A nanobody against Micromonosporaceae PqqD

A phenylalanine sits in the middle of this site on coenzyme PQQ synthesis protein D (PqqD) from Micromonosporaceae, on a helix that also carries charged side chains and lies beside an exposed strand edge. The structures and outcomes described here are all computed, with no affinity measurement behind them.

Target sequence: MSEQQTTHRVDRARVVWRQTGQEIVVLDTVGAVYYGLDRSGALLWELLVTGTPESELVARLVRDAPVDPAQARKDVHTFLTELRRHGLLEPV

Starting nanobody: EVQLQASGGGFVQPGGSLRLSCAASGYPISDLNVGWFRQAPGKEREFVSAILNYGIIITYYADSVKGRFTISRDNSKNTVYLQMNSLRAEDTATYYCAPFKNSDYVTDESYYDYWGQGTQVTVSS

Predicted starting complex, target first:
């Protein structure tokens, strides 16, 4: 059996969010910081709400944003790292 | 050496709005992470907001300003903006912008470089 991809999911016990146009505003109910995500971040956040592997995030960004696959992988990696560092995703 | 210049301050009544500008010279704003801090007389400088660009734009706001302030960037004008709405007397301060390199320290002023002169915001009835 080959290795499973990790499912990344928003920690709904910690955050609430609201769509504002094509962007999202995220409140970390534990931290002292309020986050804004641009259109690309909002697209990825939609997948993270239900849970998603990193490869689906990359595919979504390549499909719906003007970014090549190599840049999309870098952008997704940075985005996930930032969200996890601040505790906004469920532990894996 | 990167220099950022804050401008756009002024006098405003409570409930009013101002837009501050943070203009870069000699360096593309698109390559910088930019933070805003403020300092009222007799108080320590405190974090207000920041904008990070790693392909996806992530913005940060202090609890004291959330829902009222919006940070944005216009690469064509090489400028970061801070739109301040629903201003209160407590927002009276000199506002400073500066670049930084590490998102783990976005609220810690000691990790910001090249502080310029600030711009005064006064909210008074």

Numbering is sequential along each chain, without an antibody scheme. At the start, the nanobody's CDR2 and adjoining framework hydrogen-bond to the target backbone at Tyr34, Gly36 and Asp38. Binder Ile56 and Ile58 rest on that phenylalanine, Phe79, while CDR3 reaches target Glu82 and Arg85. Every mutation is in the nanobody, and each trial is compared with the incumbent, the best design so far.

1. Ile57Thr is predicted to leave the stability of the complex about unchanged. Both residues pack against target Asp38 and hydrogen-bond to it through their own backbone, which probably explains why another β-branched side chain serves as well. Ile57 stays.

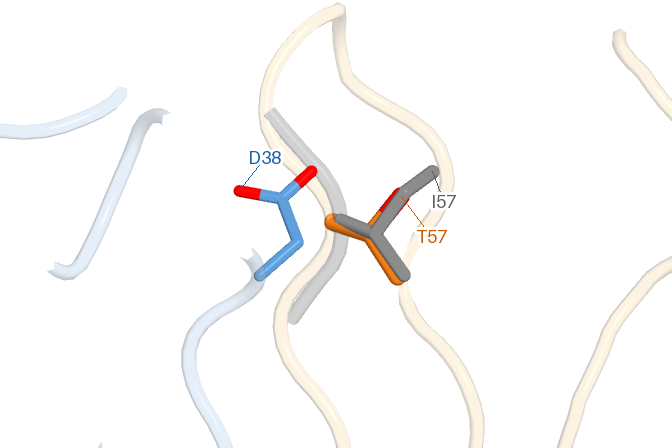
Ile57Thr beside target Asp38, with the old side chain gray, the new one orange and target residues blue. Here and below, any dashes link polar atoms that lie close in one sampled model; the text counts only contacts that most of the models share.

2. Tyr54Leu is predicted to stabilize the complex. This CDR2 tyrosine packs only on target Thr78, whereas leucine also reaches Glu82, one turn along the helix. The smaller aliphatic side chain may fit the helical surface more snugly. Leu54 is carried forward.

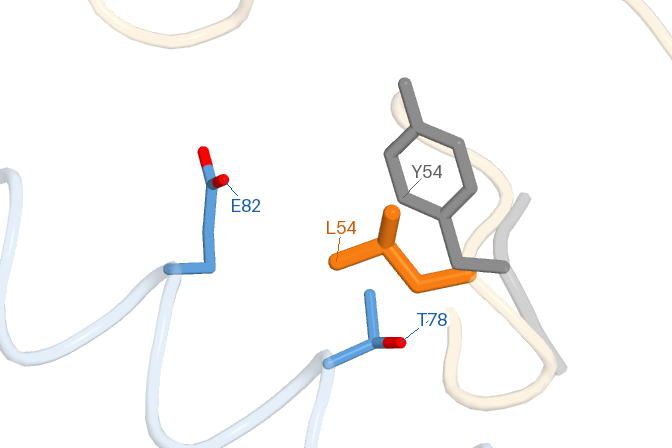
Tyr54Leu with target Thr78 and Glu82.

3. With Ile56Phe, the prediction is a large destabilization. Isoleucine lies against target Ser40, Asp75 and Phe79, but the mutant cannot be placed on the target with confidence, so there are no new contacts to interpret. Ile56 stays.

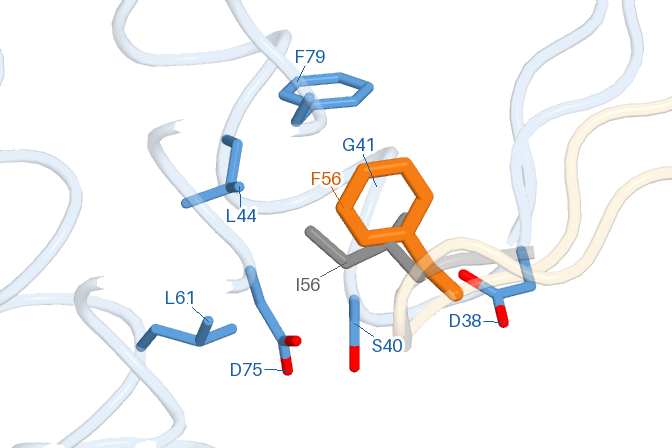
Ile56Phe among target Ser40, Asp75, Phe79 and their neighbors.

4. Leu52Lys is predicted to stabilize the complex greatly. Leucine merely packs on target Glu82; lysine keeps that contact and adds a salt bridge. Pairing the charge seems to outweigh both the nearby positive Arg85 and the loss of the binder's polar links from Tyr60 to His86, Ser103 to Glu82 and Asp104 to Arg85. Lys52 joins the incumbent.

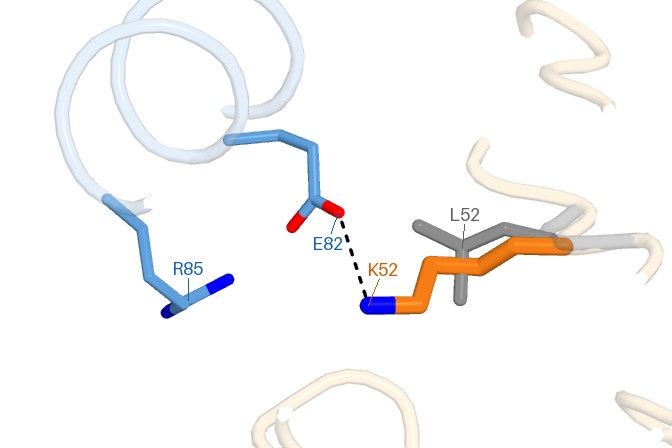
Leu52Lys with target Glu82 and Arg85.

5. Ile56Phe + Asn102Asp + Asp104Pro is predicted to destabilize the complex severely. Where isoleucine touches target Gly41 and Phe79, the ring also reaches Ser40, Leu44, Leu61 and Asp75, spanning a partly hydrophobic pocket. In CDR3, Pro104 gains packing on Arg85, while Asp102 loses the asparagine's faint contact with Glu82 and Arg85. An acid near Glu82 could be unfavorable, but the three effects are entangled, and none of the mutations is kept.

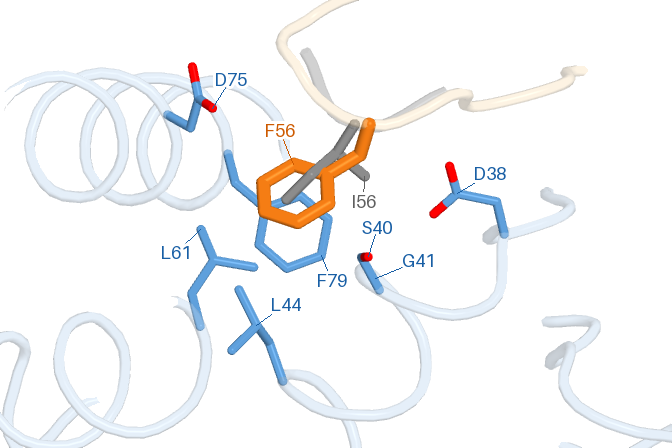
The Ile56Phe part of the trial, with target Gly41, Leu44, Leu61 and Phe79.

6. Ile56Phe alone, now alongside Lys52, is predicted to destabilize the complex. The ring makes the same broad contacts as in trial 5, while binder Ile58 loses its packing on target Glu82. Perhaps this loop accommodates the extra bulk only by shifting. The milder penalty suggests that the CDR3 pair added to the cost in trial 5. The incumbent stands.

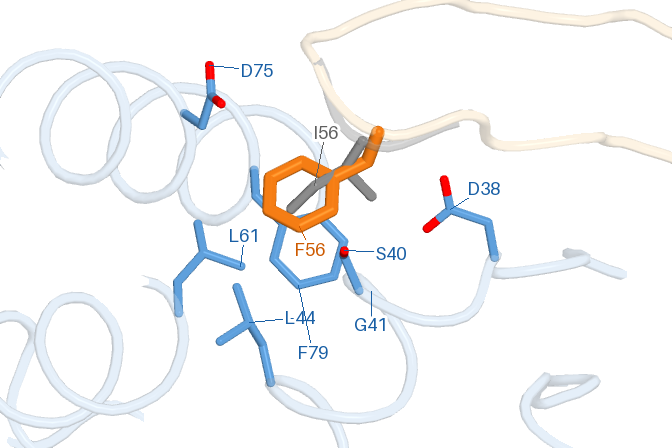
Ile56Phe with target Ser40, Gly41, Leu44, Leu61, Asp75 and Phe79.

7. Destabilization is also the prediction for Gly55Ala + Val106Thr + Thr107Gln. Glycine hardly meets the target, whereas Ala55 packs on Leu61, Val67 and Asp75 and bonds to Asp75 through its backbone. Gln107 settles against target Val33, and position 106 stays peripheral. Binder Lys52 and Leu54 give up packing on Glu82, but the contacts do not clearly account for the result. All three are dropped.

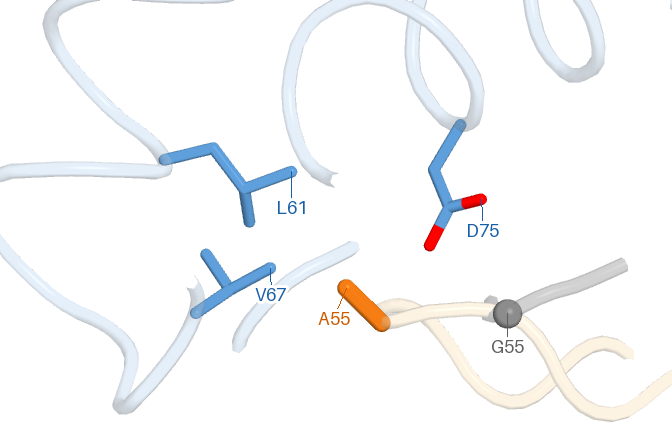
Gly55Ala facing target Leu61, Val67 and Asp75.

8. Ile57Ala + Thr59Leu + Val106Met is predicted to destabilize the complex sharply. Ala57 loses the hydrogen bonds and packing with target Asp38. Leu59 keeps the backbone pairing with Gly36 but lacks threonine's hydroxyl bond, and Met106 makes no lasting contact. A loosened strand edge is a plausible cause, although no single mutation is isolated. The incumbent is retained.

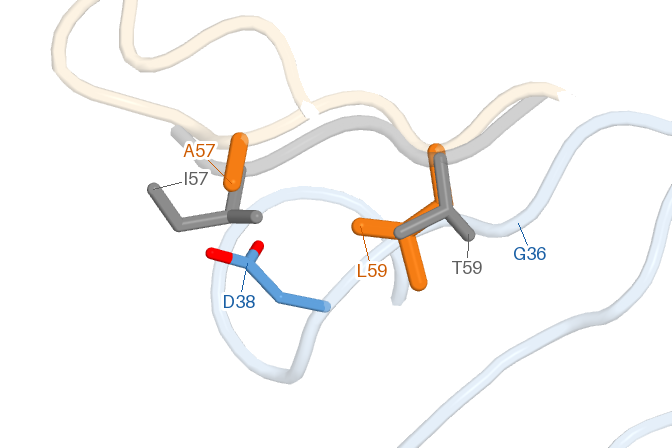
Thr59Leu and Ile57Ala along target Gly36 and Asp38.

9. For Leu54Pro + Ile56Leu + Tyr105Asp, a large destabilization is predicted. Pro54 holds target Thr78 but loses Glu82, Leu56 trades Gly41 for Ser40 and Leu61 while staying on Phe79, and Asp105 gives up the tyrosine's packing on Arg85. Proline may also constrain the CDR2 turn awkwardly. None is adopted.

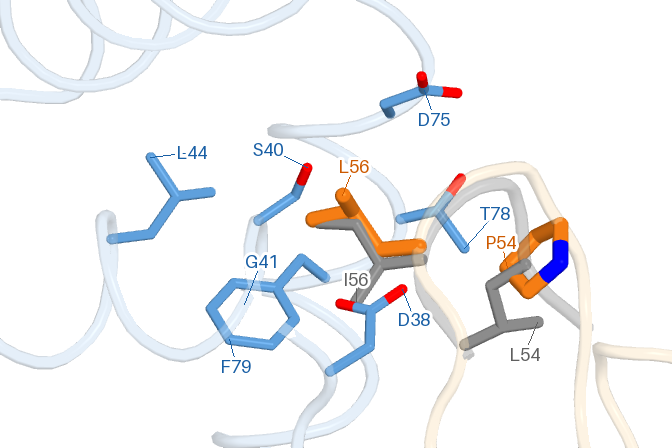
Ile56Leu and Leu54Pro near target Ser40, Gly41, Thr78 and Phe79.

10. Asp31Lys + Ile58Leu + Asn102Asp is predicted to destabilize the complex. Position 31, in CDR1, makes no steady contact either way. Leu58 still packs on target Leu37 and Phe79 but no longer on Glu82, while binder residues 102 and 104 gain backbone hydrogen bonds to Arg85. Those bonds may not repay a poorer fit at 58 or the altered charges. The set is discarded.

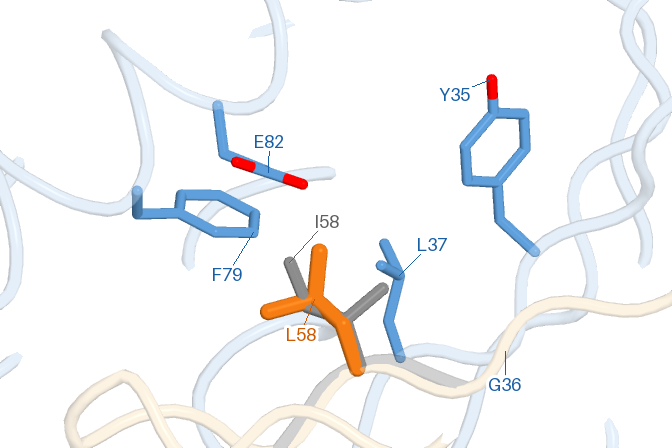
Ile58Leu with target Leu37, Phe79 and Glu82.

11. Gly55Ser + Ile56Phe + Asp104Gly is predicted to stabilize the complex. Unlike glycine, Ser55 packs on target Val67 and hydrogen-bonds to Asp75 through both backbone and hydroxyl. Phe56 extends isoleucine's contacts to Ser40, Leu44 and Leu61, and position 104 remains off the interface. Leu54 shifts from Glu82 to Asp75, and Lys52 loses its packing on Glu82 but keeps the salt bridge. Since phenylalanine alone was unfavorable, context evidently matters: serine may anchor the turn so that the ring sits well, though Gly104 could contribute. All three enter the incumbent.

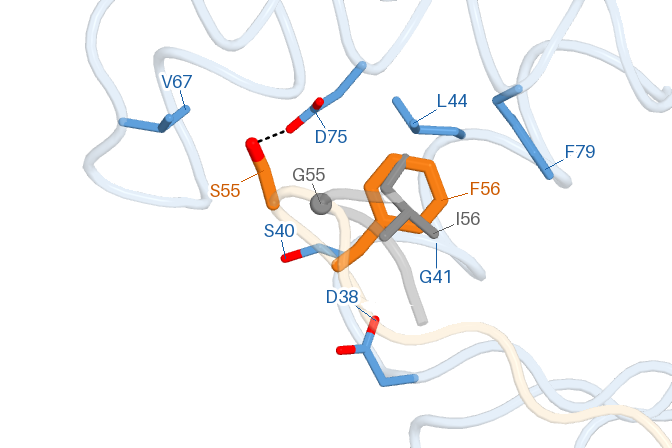
Ile56Phe and Gly55Ser with target Ser40, Leu44, Val67, Asp75 and Phe79.

12. Phe56Tyr is predicted to destabilize the complex. The added hydroxyl bonds to the backbone of target Asp75 and Phe79, but the ring loses Leu61. Burying a polar group in this pocket probably costs more than those bonds return. Phe56 stays.

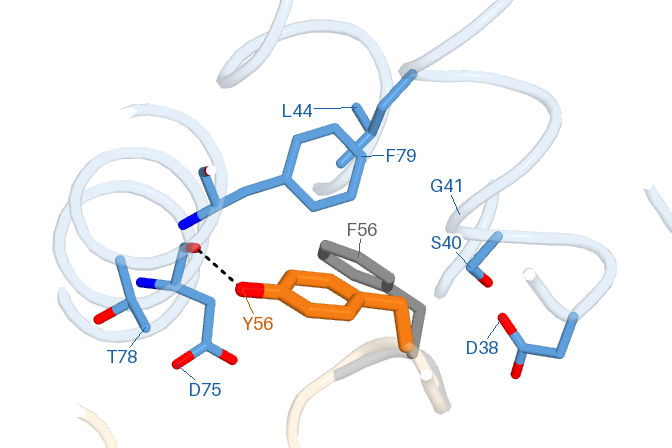
Phe56Tyr among target Leu44, Asp75 and Phe79.

13. Ser55Lys brings a large predicted destabilization. Lysine packs on target Asp75 without forming a salt bridge, and both of serine's hydrogen bonds disappear along with the Val67 contact. Close hydrogen-bond geometry appears to matter more here than opposite charge. Ser55 is retained.

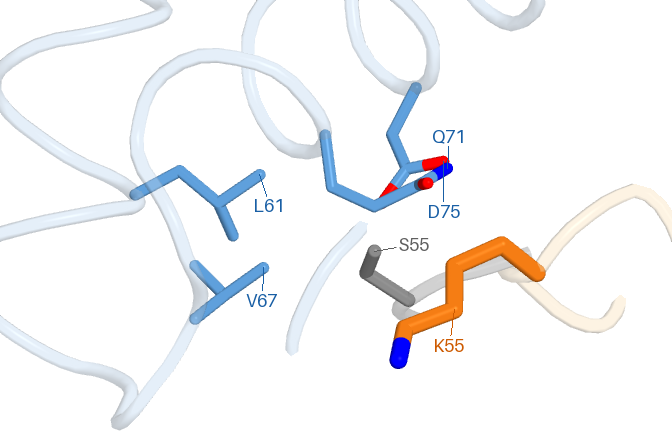
Ser55Lys with target Leu61, Val67, Gln71 and Asp75.

14. Ser55Gly + Ile58Leu + Thr59Tyr is predicted to destabilize the complex markedly. Gly55 forfeits the bonds to target Asp75, and Leu58 keeps Leu37 but slips off Phe79. Tyr59 preserves the backbone pairing with Gly36 and adds packing there. Both neighbors of the pocket thus lose contacts, and the incumbent stands.

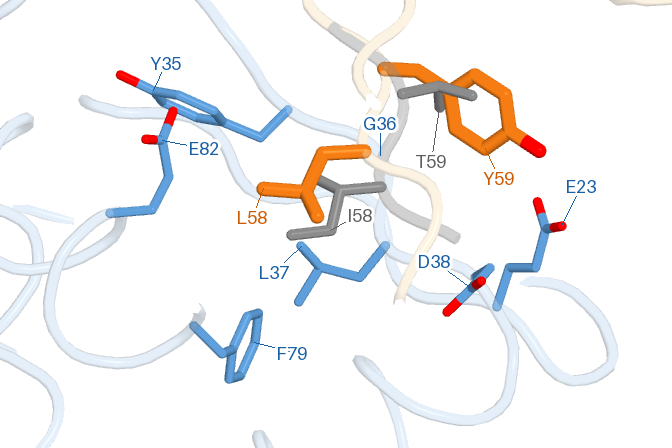
Ile58Leu and Thr59Tyr with target Gly36, Leu37 and Phe79.

15. Thr59Tyr by itself has no clear predicted effect on stability. The backbone bond to target Gly36 survives, and the ring's extra packing brings no net benefit as a few peripheral contacts fade. This points to Ser55Gly, Ile58Leu or both as the trouble in trial 14. Thr59 stays.

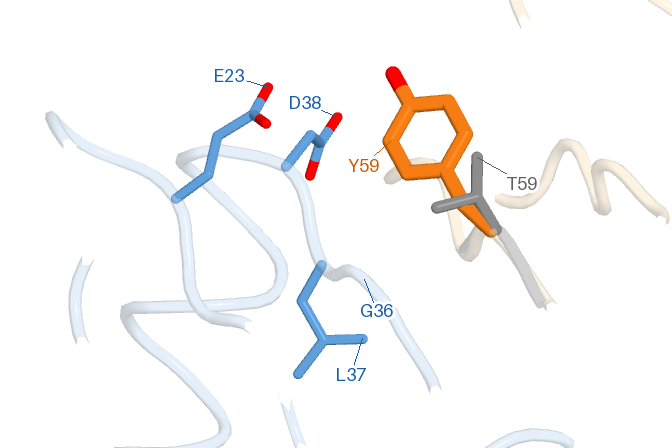
Thr59Tyr near target Glu23, Gly36, Leu37 and Asp38.

16. Tyr105Asp is predicted to be roughly neutral. Either side chain packs on target His86, and the loss of binder Tyr111's hydrogen bond to Arg85 carries no evident penalty. This CDR3 edge seems tolerant, and Tyr105 remains.

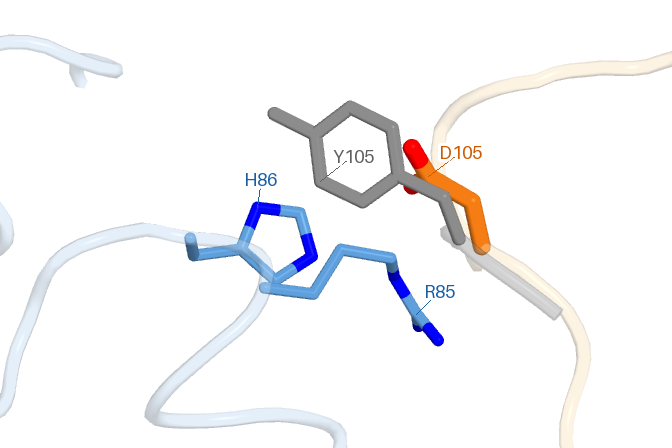
Tyr105Asp beside target Arg85 and His86.

17. Leu54Pro + Ser55Gly + Phe56Leu is predicted to destabilize the complex greatly. Pro54 loses target Asp75 and Thr78, Gly55 only grazes Asp75, and Leu56 no longer reaches Gly41 or Leu61. The whole CDR2 tip appears to loosen, though the individual shares are unknown. The incumbent is unchanged.

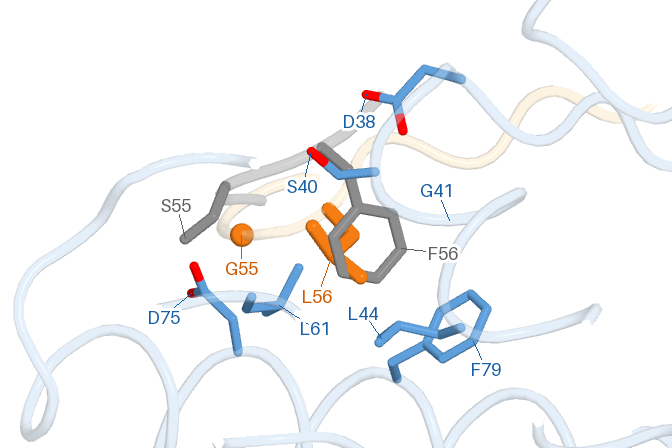
Phe56Leu and Ser55Gly with target Gly41, Leu61, Asp75 and Phe79.

The best design overall comes from trial 11 and carries Leu52Lys + Tyr54Leu + Gly55Ser + Ile56Phe + Asp104Gly. Its interface is modelled with confidence, and its complex is predicted to be far more stable than the starting one.

Final nanobody: EVQLQASGGGFVQPGGSLRLSCAASGYPISDLNVGWFRQAPGKEREFVSAIKNLSFIITYYADSVKGRFTISRDNSKNTVYLQMNSLRAEDTATYYCAPFKNSGYVTDESYYDYWGQGTQVTVSS

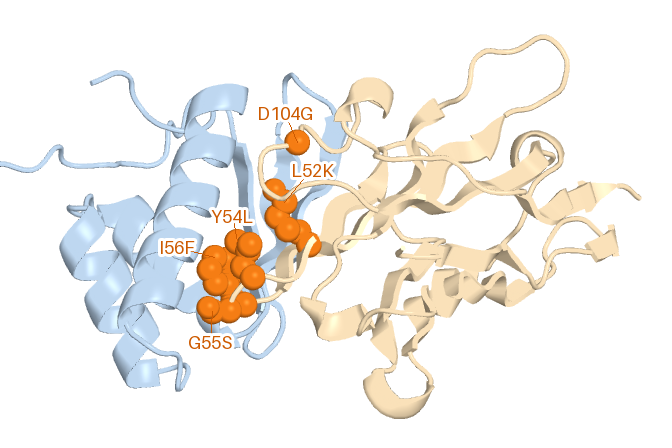
The final complex, with the target pale blue, the binder pale orange and side chains that differ from the start as orange spheres.

For this target, the predictions favor an interface carried by CDR2: lysine at binder position 52 to pair with target Glu82, leucine at 54 against Thr78, and a small hydrogen-bonding serine at 55 for Asp75. Phenylalanine at 56 suits the pocket lined by Leu44, Leu61 and Phe79, but is favored only in the design that also has Ser55 and Gly104. Isoleucine at 58 is worth keeping over Leu37 and Phe79. Binder residues 57, 59, 61 and 63 should preserve their backbone pairing with target Asp38, Gly36, Tyr34 and Ala32, with some latitude for the side chains at 57 and 59, as at 105 in CDR3. The predictions argue against lysine at 55 and tyrosine at 56. Proline at 54, a return to glycine at 55, alanine at 57, leucine at 56 or 58 and aspartate at 102 are also suspect, although they appear only in unfavorable combinations.